The target is a bacterial transporter, possibly a single domain of it, with this sequence: MTQQQPNNPLHGITLEALLTELVKQYGWEELARRVNINCFKNDPSIKSSLKFLRRTPWARTQVEALYLRLKNGPWHR

The starting binder is a nanobody, numbered sequentially along its chain: EVQLLESGGGEVQPGGSLRLSCAASGFTGYYLADSWYRQAPGKQREWVSTIFSDGSTYYAESVKGRFTISRDNAKNTLYLQMSSLRAEDTAVYYCAKYVSIEDGGEDYFYGYWGQGTLVTVKP

Co-folded model of the target and the binder:
């Protein structure tokens, strides 16, 4: 009688899939307000943003943090 | 390899306090965040709180002002200080840790979960 964690939605999601979902949910304008990264503000695209994020660990961390917020629901301070 | 172990659960009176701990080991990749979740009998898992690697903290509305999340980086331990406890806080509490991993030229985001610790607030 072994149970896996039935709701582990974050097991091995690619950065591209993660970013694509964020853009779908927020759009580039709202995404740029939530994560202050120039590639989200200036001529944004999935391709250019992925290139930047793959070489820029601090920016990737902030994008992934926003994704976690989306998956966990409303957030308060 | 990754291990998360919750402790500190128990029985408490309404208005009381408890401090939950989550000891972590075996992690690889880039640390992003830790979270607490809870699941009451017969209910869906509910997000409680998150602390990010930059120290910023966030809470569900139902616990805001009563619960405080923190971590001790030297001990690699996550905490949840619970106060002003109510009967509706009765649940199994789970910790989770989130990391970014690069593998085979691809970038991944992973979440790991503990087995839980029971908190019972007497009616």
């Amino acid at each position: 009688m072994t149970q896996q964690q039935p709701n582990n939605p974050l097991h091995g999601i690619t950065l591209e899939a993660l970013l694509t979902e964020l853009v779908k949910q927020y759009g580039w304008e709202e995404l740029a307000r939530r994560v202050n990264i120039n590639c989200f503000k200036n001529d944004p695209s999935i391709k250019s943003s992925l290139k930047f994020l793959r070489r820029t660990p601090w920016a990737r961390t902030q994008v992934e943090a926003l994704y976690l917020r989306l998956k966990n629901g409303p957030w308060h301070r | 390899e990754v291990q998360l172990l919750e402790s500190g659960g128990g029985e408490v009176q309404p208005g009381g306090s408890l401090r939950l701990s989550c000891a972590a080991s075996g992690f690889t990749g880039y640390y992003l965040a830790d979270s607490w979740y809870r699941q009451a009998p017969g209910k869906q898992r509910e997000w409680v709180s998150t602390i990010f690697s930059d120290g910023s903290t966030y809470y569900a509305e139902s616990v805001k002002g009563r619960f405080t999340i923190s971590r001790d980086n030297a001990k690699n331990t996550l905490y949840l200080q619970m106060s002003s406890l109510r009967a509706e806080d009765t649940a199994v509490y789970y910790c989770a840790k989130y990391v970014s991993i690069e593998d085979g030229g691809e970038d991944y985001f992973y979440g790991y979960w503990g087995q839980g610790t029971l908190v019972t607030v007497k009616p």

All structures and binding effects described here come from computation, not from experiment.

The first variant carries F52Y in CDR2, where the binder's F52 rests against target residues A65, L68 and R69. It is predicted to bind more weakly than the starting design, which remains the current lead. The variant has no reliable modelled pose, so contacts cannot show why the added hydroxyl is unfavorable.

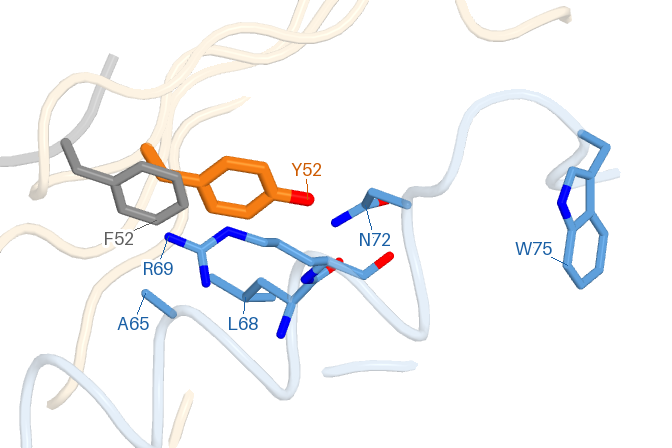
F52Y is shown with the old side chain in gray, the new one in orange and target residues A65, L68, R69, N72 and W75 in blue. In every panel, a dashed line is a polar contact in that particular model; the discussion ignores those that don't recur across predictions.

Y98I+I101V alters CDR3, where Y98 lies against the target's L10 and L68 and I101 only grazes its R60. The pair comes out behind in the prediction. No dependable pose emerges. A smaller residue at 98 may cover the target leucines less well, but the substitutions are not tested separately.

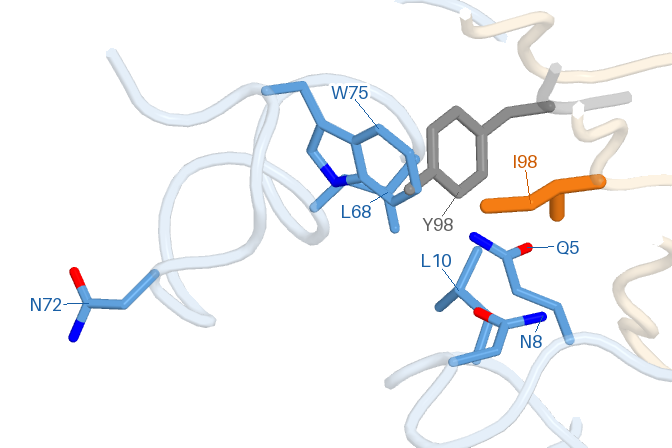
Y98I is shown among target residues including L10, L68 and N72.

Y108H replaces a CDR3 tyrosine that contacts the target's G12 and T14 and hydrogen bonds through its backbone to target R60. Predicted binding is weaker than for the current lead. The binder's placement is uncertain, so poorer packing by the smaller, more polar ring is only a possible cause.

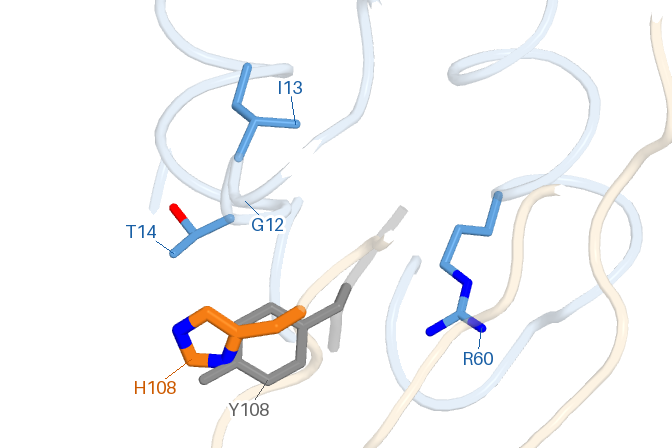
Y108H appears beside target residues G12, I13, T14 and R60.

In CDR2, Y58D changes a tyrosine that leans on the target's R69 and hydrogen bonds to it. This variant is predicted to bind far more tightly and becomes the current lead. D58 forms a salt bridge with the same arginine, suggesting that a complementary negative charge serves this site better than an aromatic ring.

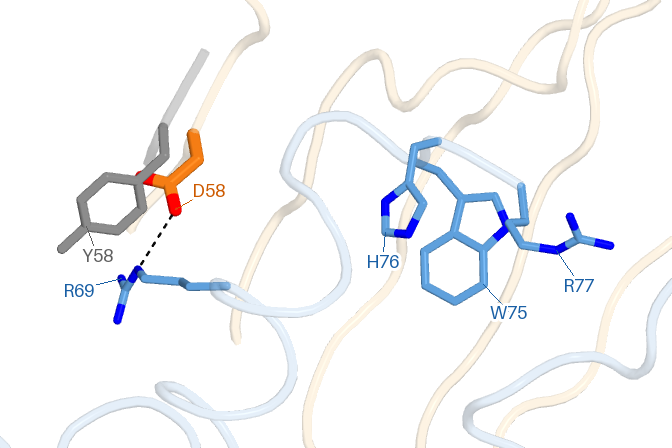
Y58D is shown with target residues R69, W75, H76 and R77.

With D58 carried forward, F52D+D107V changes both the CDR2 ring over the target's A65, L68 and R69 and a CDR3 aspartate that touches target L15 and forms salt bridges with target R54 and R60. The variant comes out far behind in the prediction. D52 makes no lasting contact. V107 retains a backbone hydrogen bond to target L15 and lies against the arginines but cannot pair with their charge, although the binder's E102 gains a salt bridge to target R60. Lost packing and lost charge pairing may both contribute.

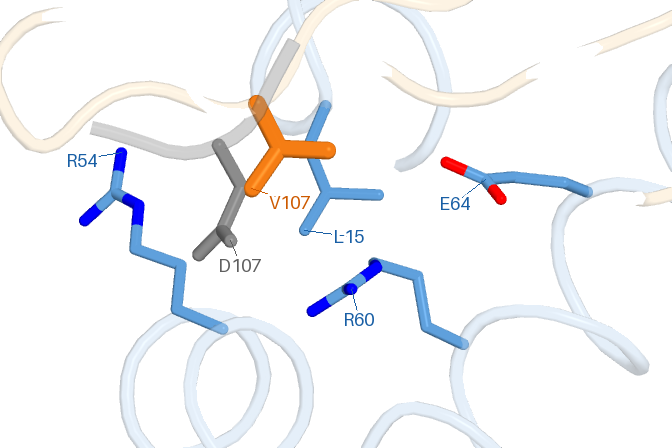
D107V is shown with target residues L15, R54, R60 and E64.

Y30R places an arginine in CDR1, where the tyrosine has no persistent contact with the target. Predicted binding is about the same, and the current lead is kept. R30 hydrogen bonds to the target's T61 and forms a salt bridge with its E64, but also sits near its positively charged R60. The attraction and repulsion may roughly cancel.

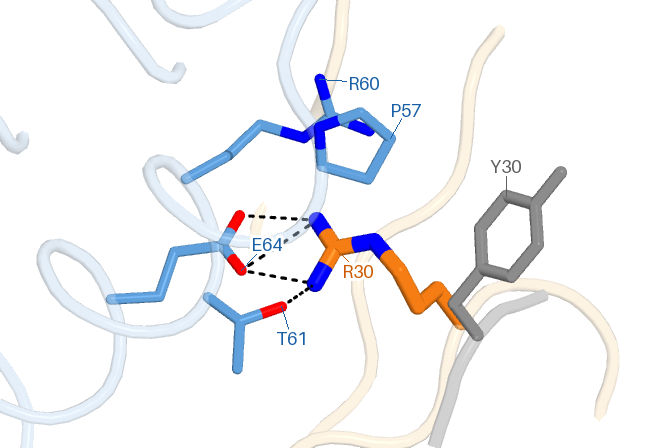
Y30R appears with target residues P57, R60, T61 and E64.

Y98R+Y110Q exchanges two CDR3 tyrosines, Y98 against the target's L10 and L68 and Y110 against its H11 and G12. The result is predicted to bind far more weakly. It cannot be placed on the target with confidence. A charge beside the leucines would plausibly be costly, though that effect cannot be separated from the loss of the ring at 110.

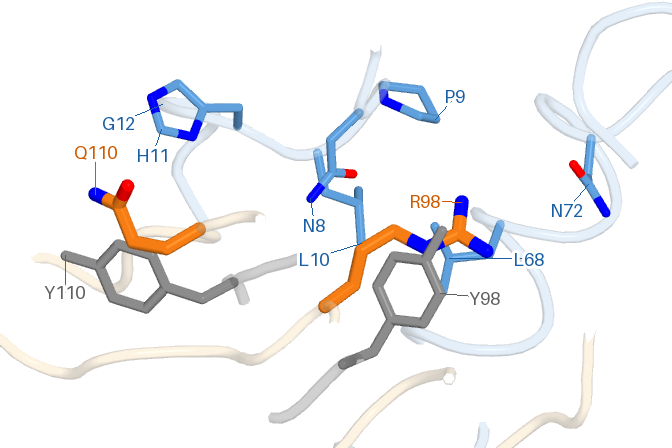
Y98R+Y110Q is shown with target residues including L10, H11, G12 and L68.

D58Y+G111T replaces the aspartate paired with target R69 and a CDR3 glycine whose backbone hydrogen bonds to the target's N8, L10 and H11. In the prediction, this combination falls far behind the current lead. There is no trustworthy pose to inspect. Undoing the favorable Y58D substitution probably accounts for some of the loss, while the share due to threonine is unknown.

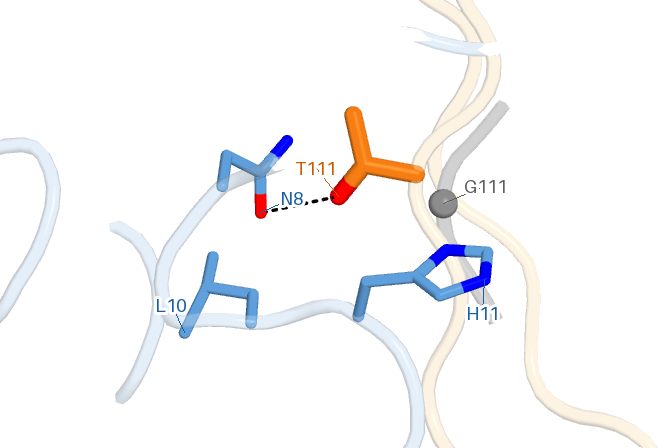
G111T is shown beside target residues N8, L10 and H11.

F52V puts a smaller hydrophobic side chain in place of the CDR2 ring that spans the target's A65, L68 and R69. It is predicted to bind more weakly. Of those residues V52 reaches only A65, and elsewhere the binder's G111 and Y112 lose contacts with target L10 and H11, respectively. Valine appears too short to cover this part of the helix.

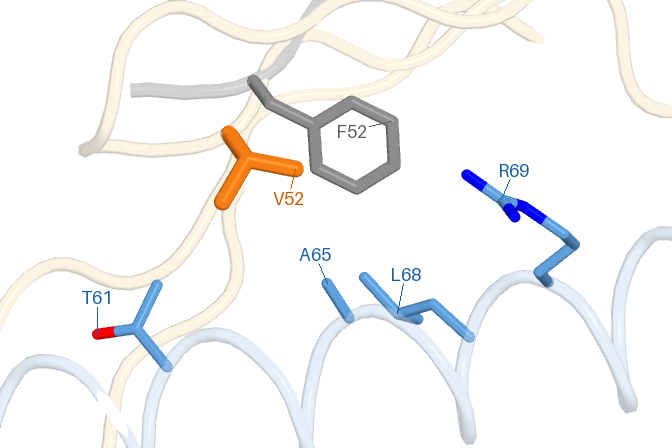
F52V appears with target residues T61, A65, L68 and R69.

T50M+Y110I changes a CDR2 threonine that hydrogen bonds to target N72 and the CDR3 tyrosine lying on target H11 and G12. The prediction puts it behind the current lead. I110 keeps the tyrosine's partners, while M50 trades the hydrogen bond for contact with target L68. The binder shifts, and its G111 loses backbone hydrogen bonds to the target's N8 and H11. The added packing may not repay the lost polar contacts, but neither substitution can be singled out.

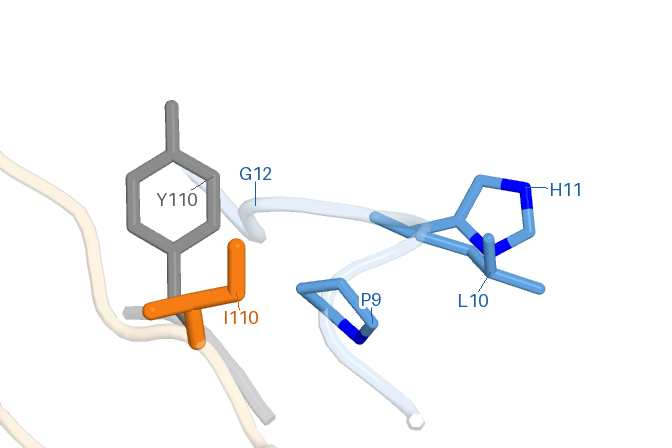
Y110I is shown with target residues P9, L10, H11 and G12.

Y30K+F52G combines a change at Y30, which has no stable partner in the current lead, with removal of the side chain covering the target's A65, L68 and R69. Binding is predicted to be far weaker. No reliable pose is available. Loss of the ring is a reasonable suspect given the F52V result, although the lysine may also contribute.

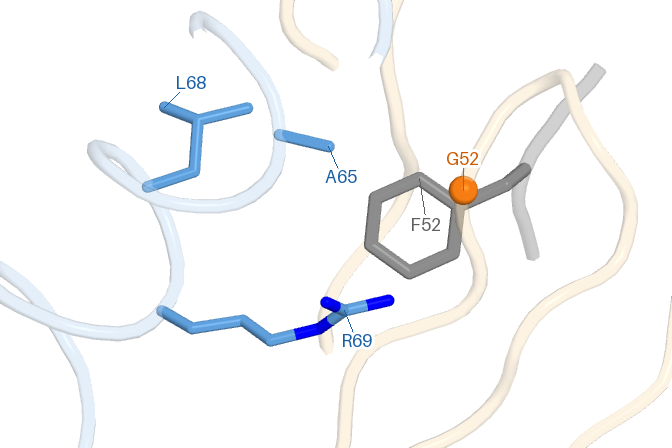
F52G is shown beside target residues A65, L68 and R69.

L32V shortens a CDR1 side chain that sits against the target's T61 and E64. The variant comes out ahead in the prediction and becomes the current lead, now carrying L32V+Y58D. V32 keeps those partners and adds target A65. The binder's Y30 also meets target P57, and its S56 hydrogen bonds to target R69, so the more compact residue may let CDR1 and CDR2 settle better against the helix.

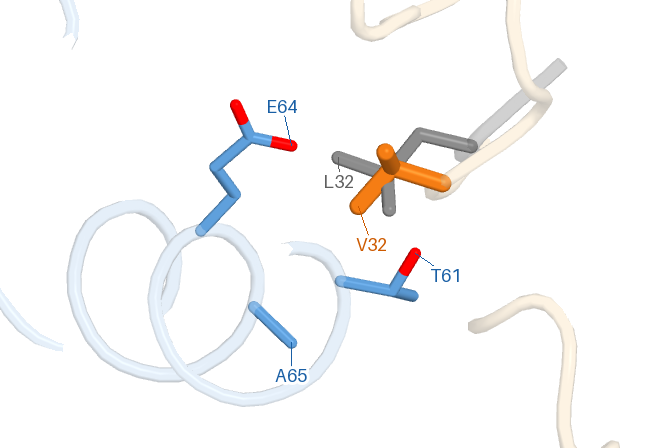
L32V appears with target residues T61, E64 and A65.

S100N enlarges a CDR3 serine that touches target R60 and hydrogen bonds to target E64. This variant is predicted to bind more weakly. N100 preserves those interactions and also packs against the glutamate, but the binder's V32 loses contact with target T61 and A65, and its T50 no longer bonds to target N72. The extra bulk may disturb the neighboring fit.

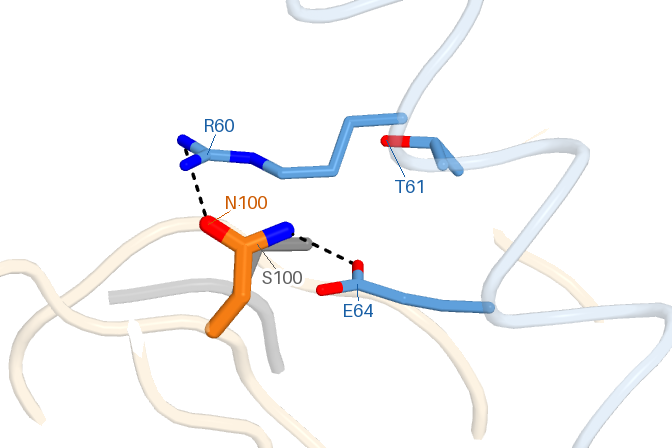
S100N is shown with target residues R60, T61 and E64.

S35I changes a CDR1 serine that only brushes the target's L68 and N72. It comes out about level in the prediction and is not carried forward. In a shifted pose, the binder's I35 and F109 both pack against target L68, while its T50 loses the hydrogen bond to target N72. The gain and the loss may offset each other.

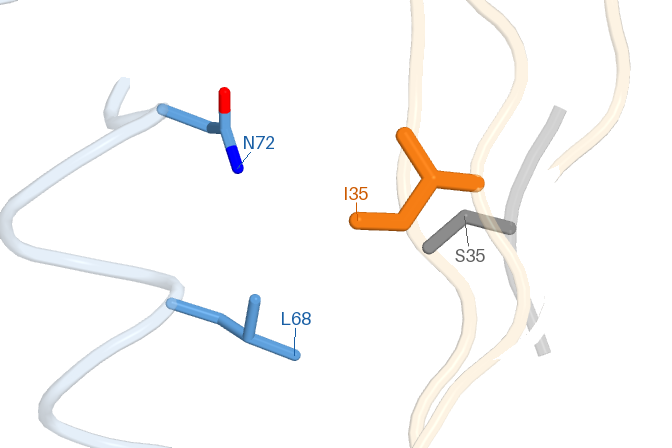
S35I is shown beside target residues L68 and N72.

D58Y, now on its own, returns tyrosine to the CDR2 position that forms a salt bridge with target R69. Weaker binding is predicted. Y58 lies against the target's W75 and R77 instead, and the binder's Y59 makes a backbone hydrogen bond with target H76, while its F52 loses contact with target R69. These new contacts near the end of the target chain apparently do not make up for the charge pair.

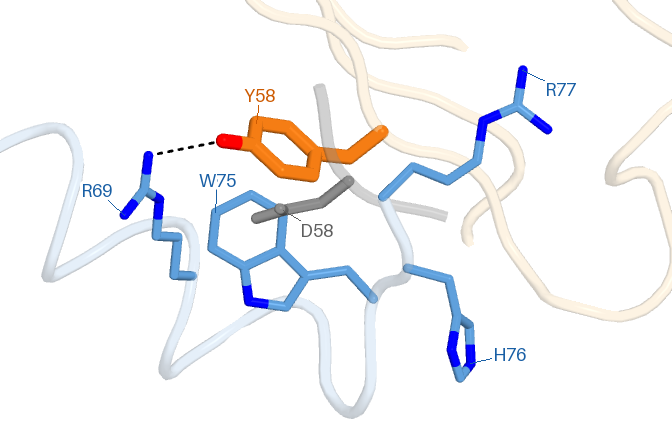
D58Y appears with target residues R69, W75, H76 and R77.

F52Y is next made in the L32V+Y58D background, where the phenylalanine still covers the target's A65, L68 and R69. Predicted binding is essentially unchanged, and the current lead keeps F52. The pose shifts, with Y52 contacting target A65 and R69. The binder's S100 gains a hydrogen bond to target R60, and its E106 loses contact with target T14. Since the same substitution is unfavorable in the starting design, tolerance of the hydroxyl seems to depend on the surrounding residues.

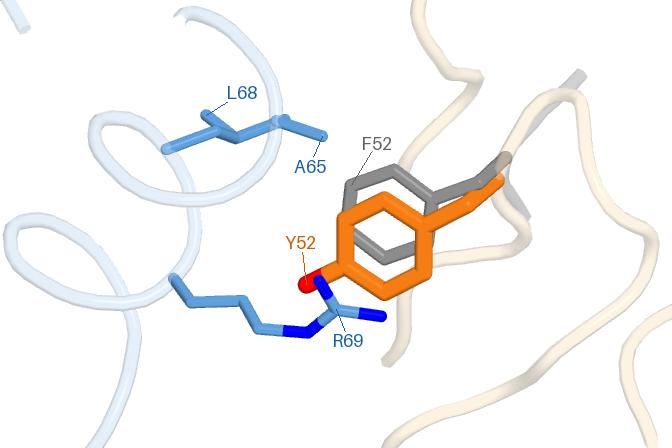
F52Y is shown with target residues A65, L68 and R69.

D103Y+F109L alters two CDR3 positions. D103 has no lasting target contact, whereas F109 sits among the target's I13, L18, E64 and Y67 and pairs with the backbone of that isoleucine. The variant is predicted to bind more tightly, and both substitutions join the current lead. L109 keeps the backbone hydrogen bond and packs against target L18, E64, Y67 and L68, while the binder's Y108 gains contact with target I13. Y103 finds no steady partner. Leucine may fit this largely hydrophobic pocket better, but an indirect effect of replacing the charge at 103 cannot be excluded.

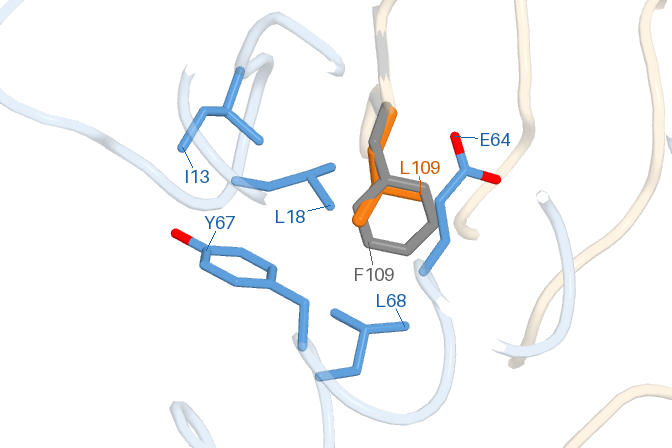
F109L is shown among target residues I13, L18, E64, Y67 and L68.

L109D puts aspartate in place of the leucine now lying against the target's L18, E64, Y67 and L68. It comes out far behind in the prediction. The variant yields no dependable pose, so the explanation rests on chemistry: burying a carboxylate among hydrophobic side chains, next to the negative charge of target E64, is likely to be costly.

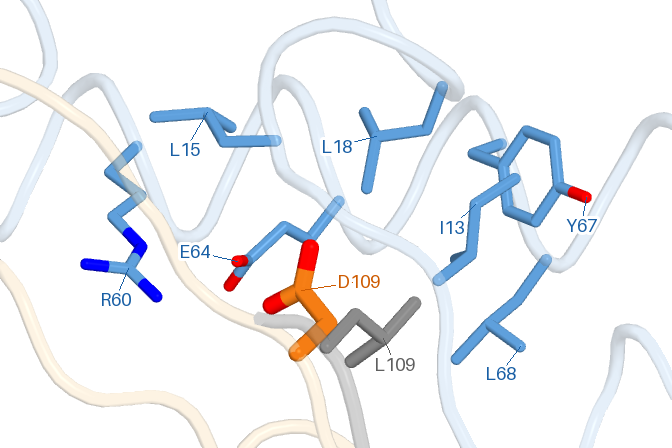
L109D is laid onto the earlier design's pose, with target residues including L18, E64, Y67 and L68.

G111V adds a side chain to a CDR3 glycine that has no consistent target contact in the current lead. The prediction shows little difference, and the substitution is not kept. V111 makes a backbone hydrogen bond with target H11, but its side chain gains no packing, which may explain the neutral result.

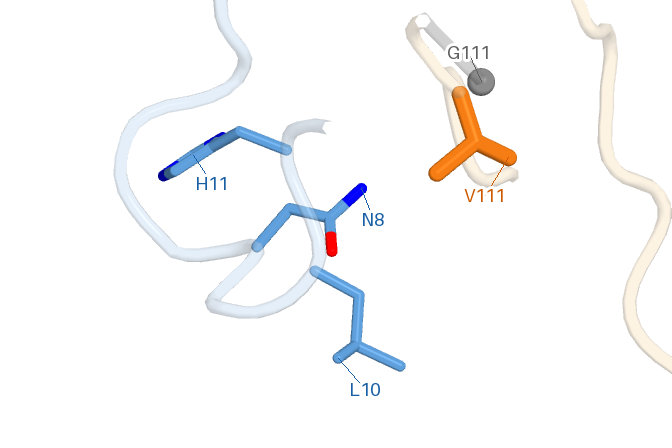
G111V appears beside target residues N8, L10 and H11.

The best design overall carries L32V+Y58D+D103Y+F109L. It is predicted to bind far more tightly than the starting design, and its interface is modelled with confidence. Its sequence is: EVQLLESGGGEVQPGGSLRLSCAASGFTGYYVADSWYRQAPGKQREWVSTIFSDGSTDYAESVKGRFTISRDNAKNTLYLQMSSLRAEDTAVYYCAKYVSIEYGGEDYLYGYWGQGTLVTVKP

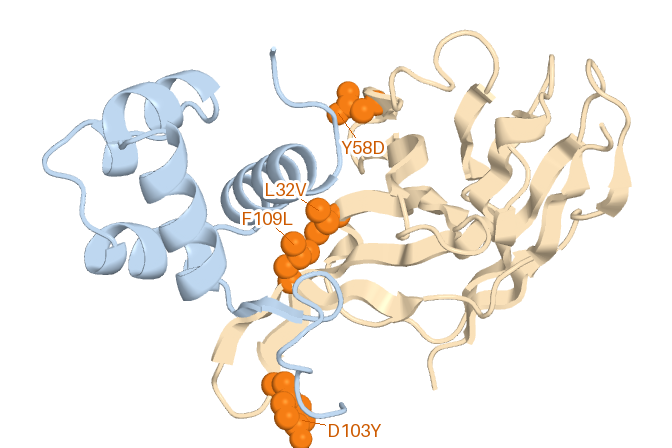
The whole final complex is shown with the target in pale blue, the binder in pale orange and the side chains that differ from the start as orange spheres.

The predictions favor a binder that meets this target's arginines with acidic residues and covers its nonpolar patches with side chains of the appropriate size. The clearest preference is for aspartate at binder position 58, opposite target R69. The binder's D107 pairs similarly with target R54 and R60, although it is never changed alone. Along the target helix that bears A65, the favored binder residues are a compact valine at 32, an aromatic ring at 52, most consistently phenylalanine, and a small hydrogen-bonding serine at 100. The framework residues Y37 and W47, which are not varied, contact target N72.

In CDR3, the modelled interface rests on backbone hydrogen bonds from binder positions 107 and 109 to target L15 and I13, with a hydrophobic side chain at 109, leucine in the best design. Tyrosine is preferred to histidine at 108. The binder's Y98 and Y110 cover target L10, L68, H11 and G12, though the case for keeping them comes from paired substitutions. The changes tested alone at binder positions 30, 35 and 111 make little predicted difference. The predictions argue against a negative charge at 109, a small side chain at 52, enlarging 100 to asparagine, and giving up the salt bridge at 58 for aromatic packing.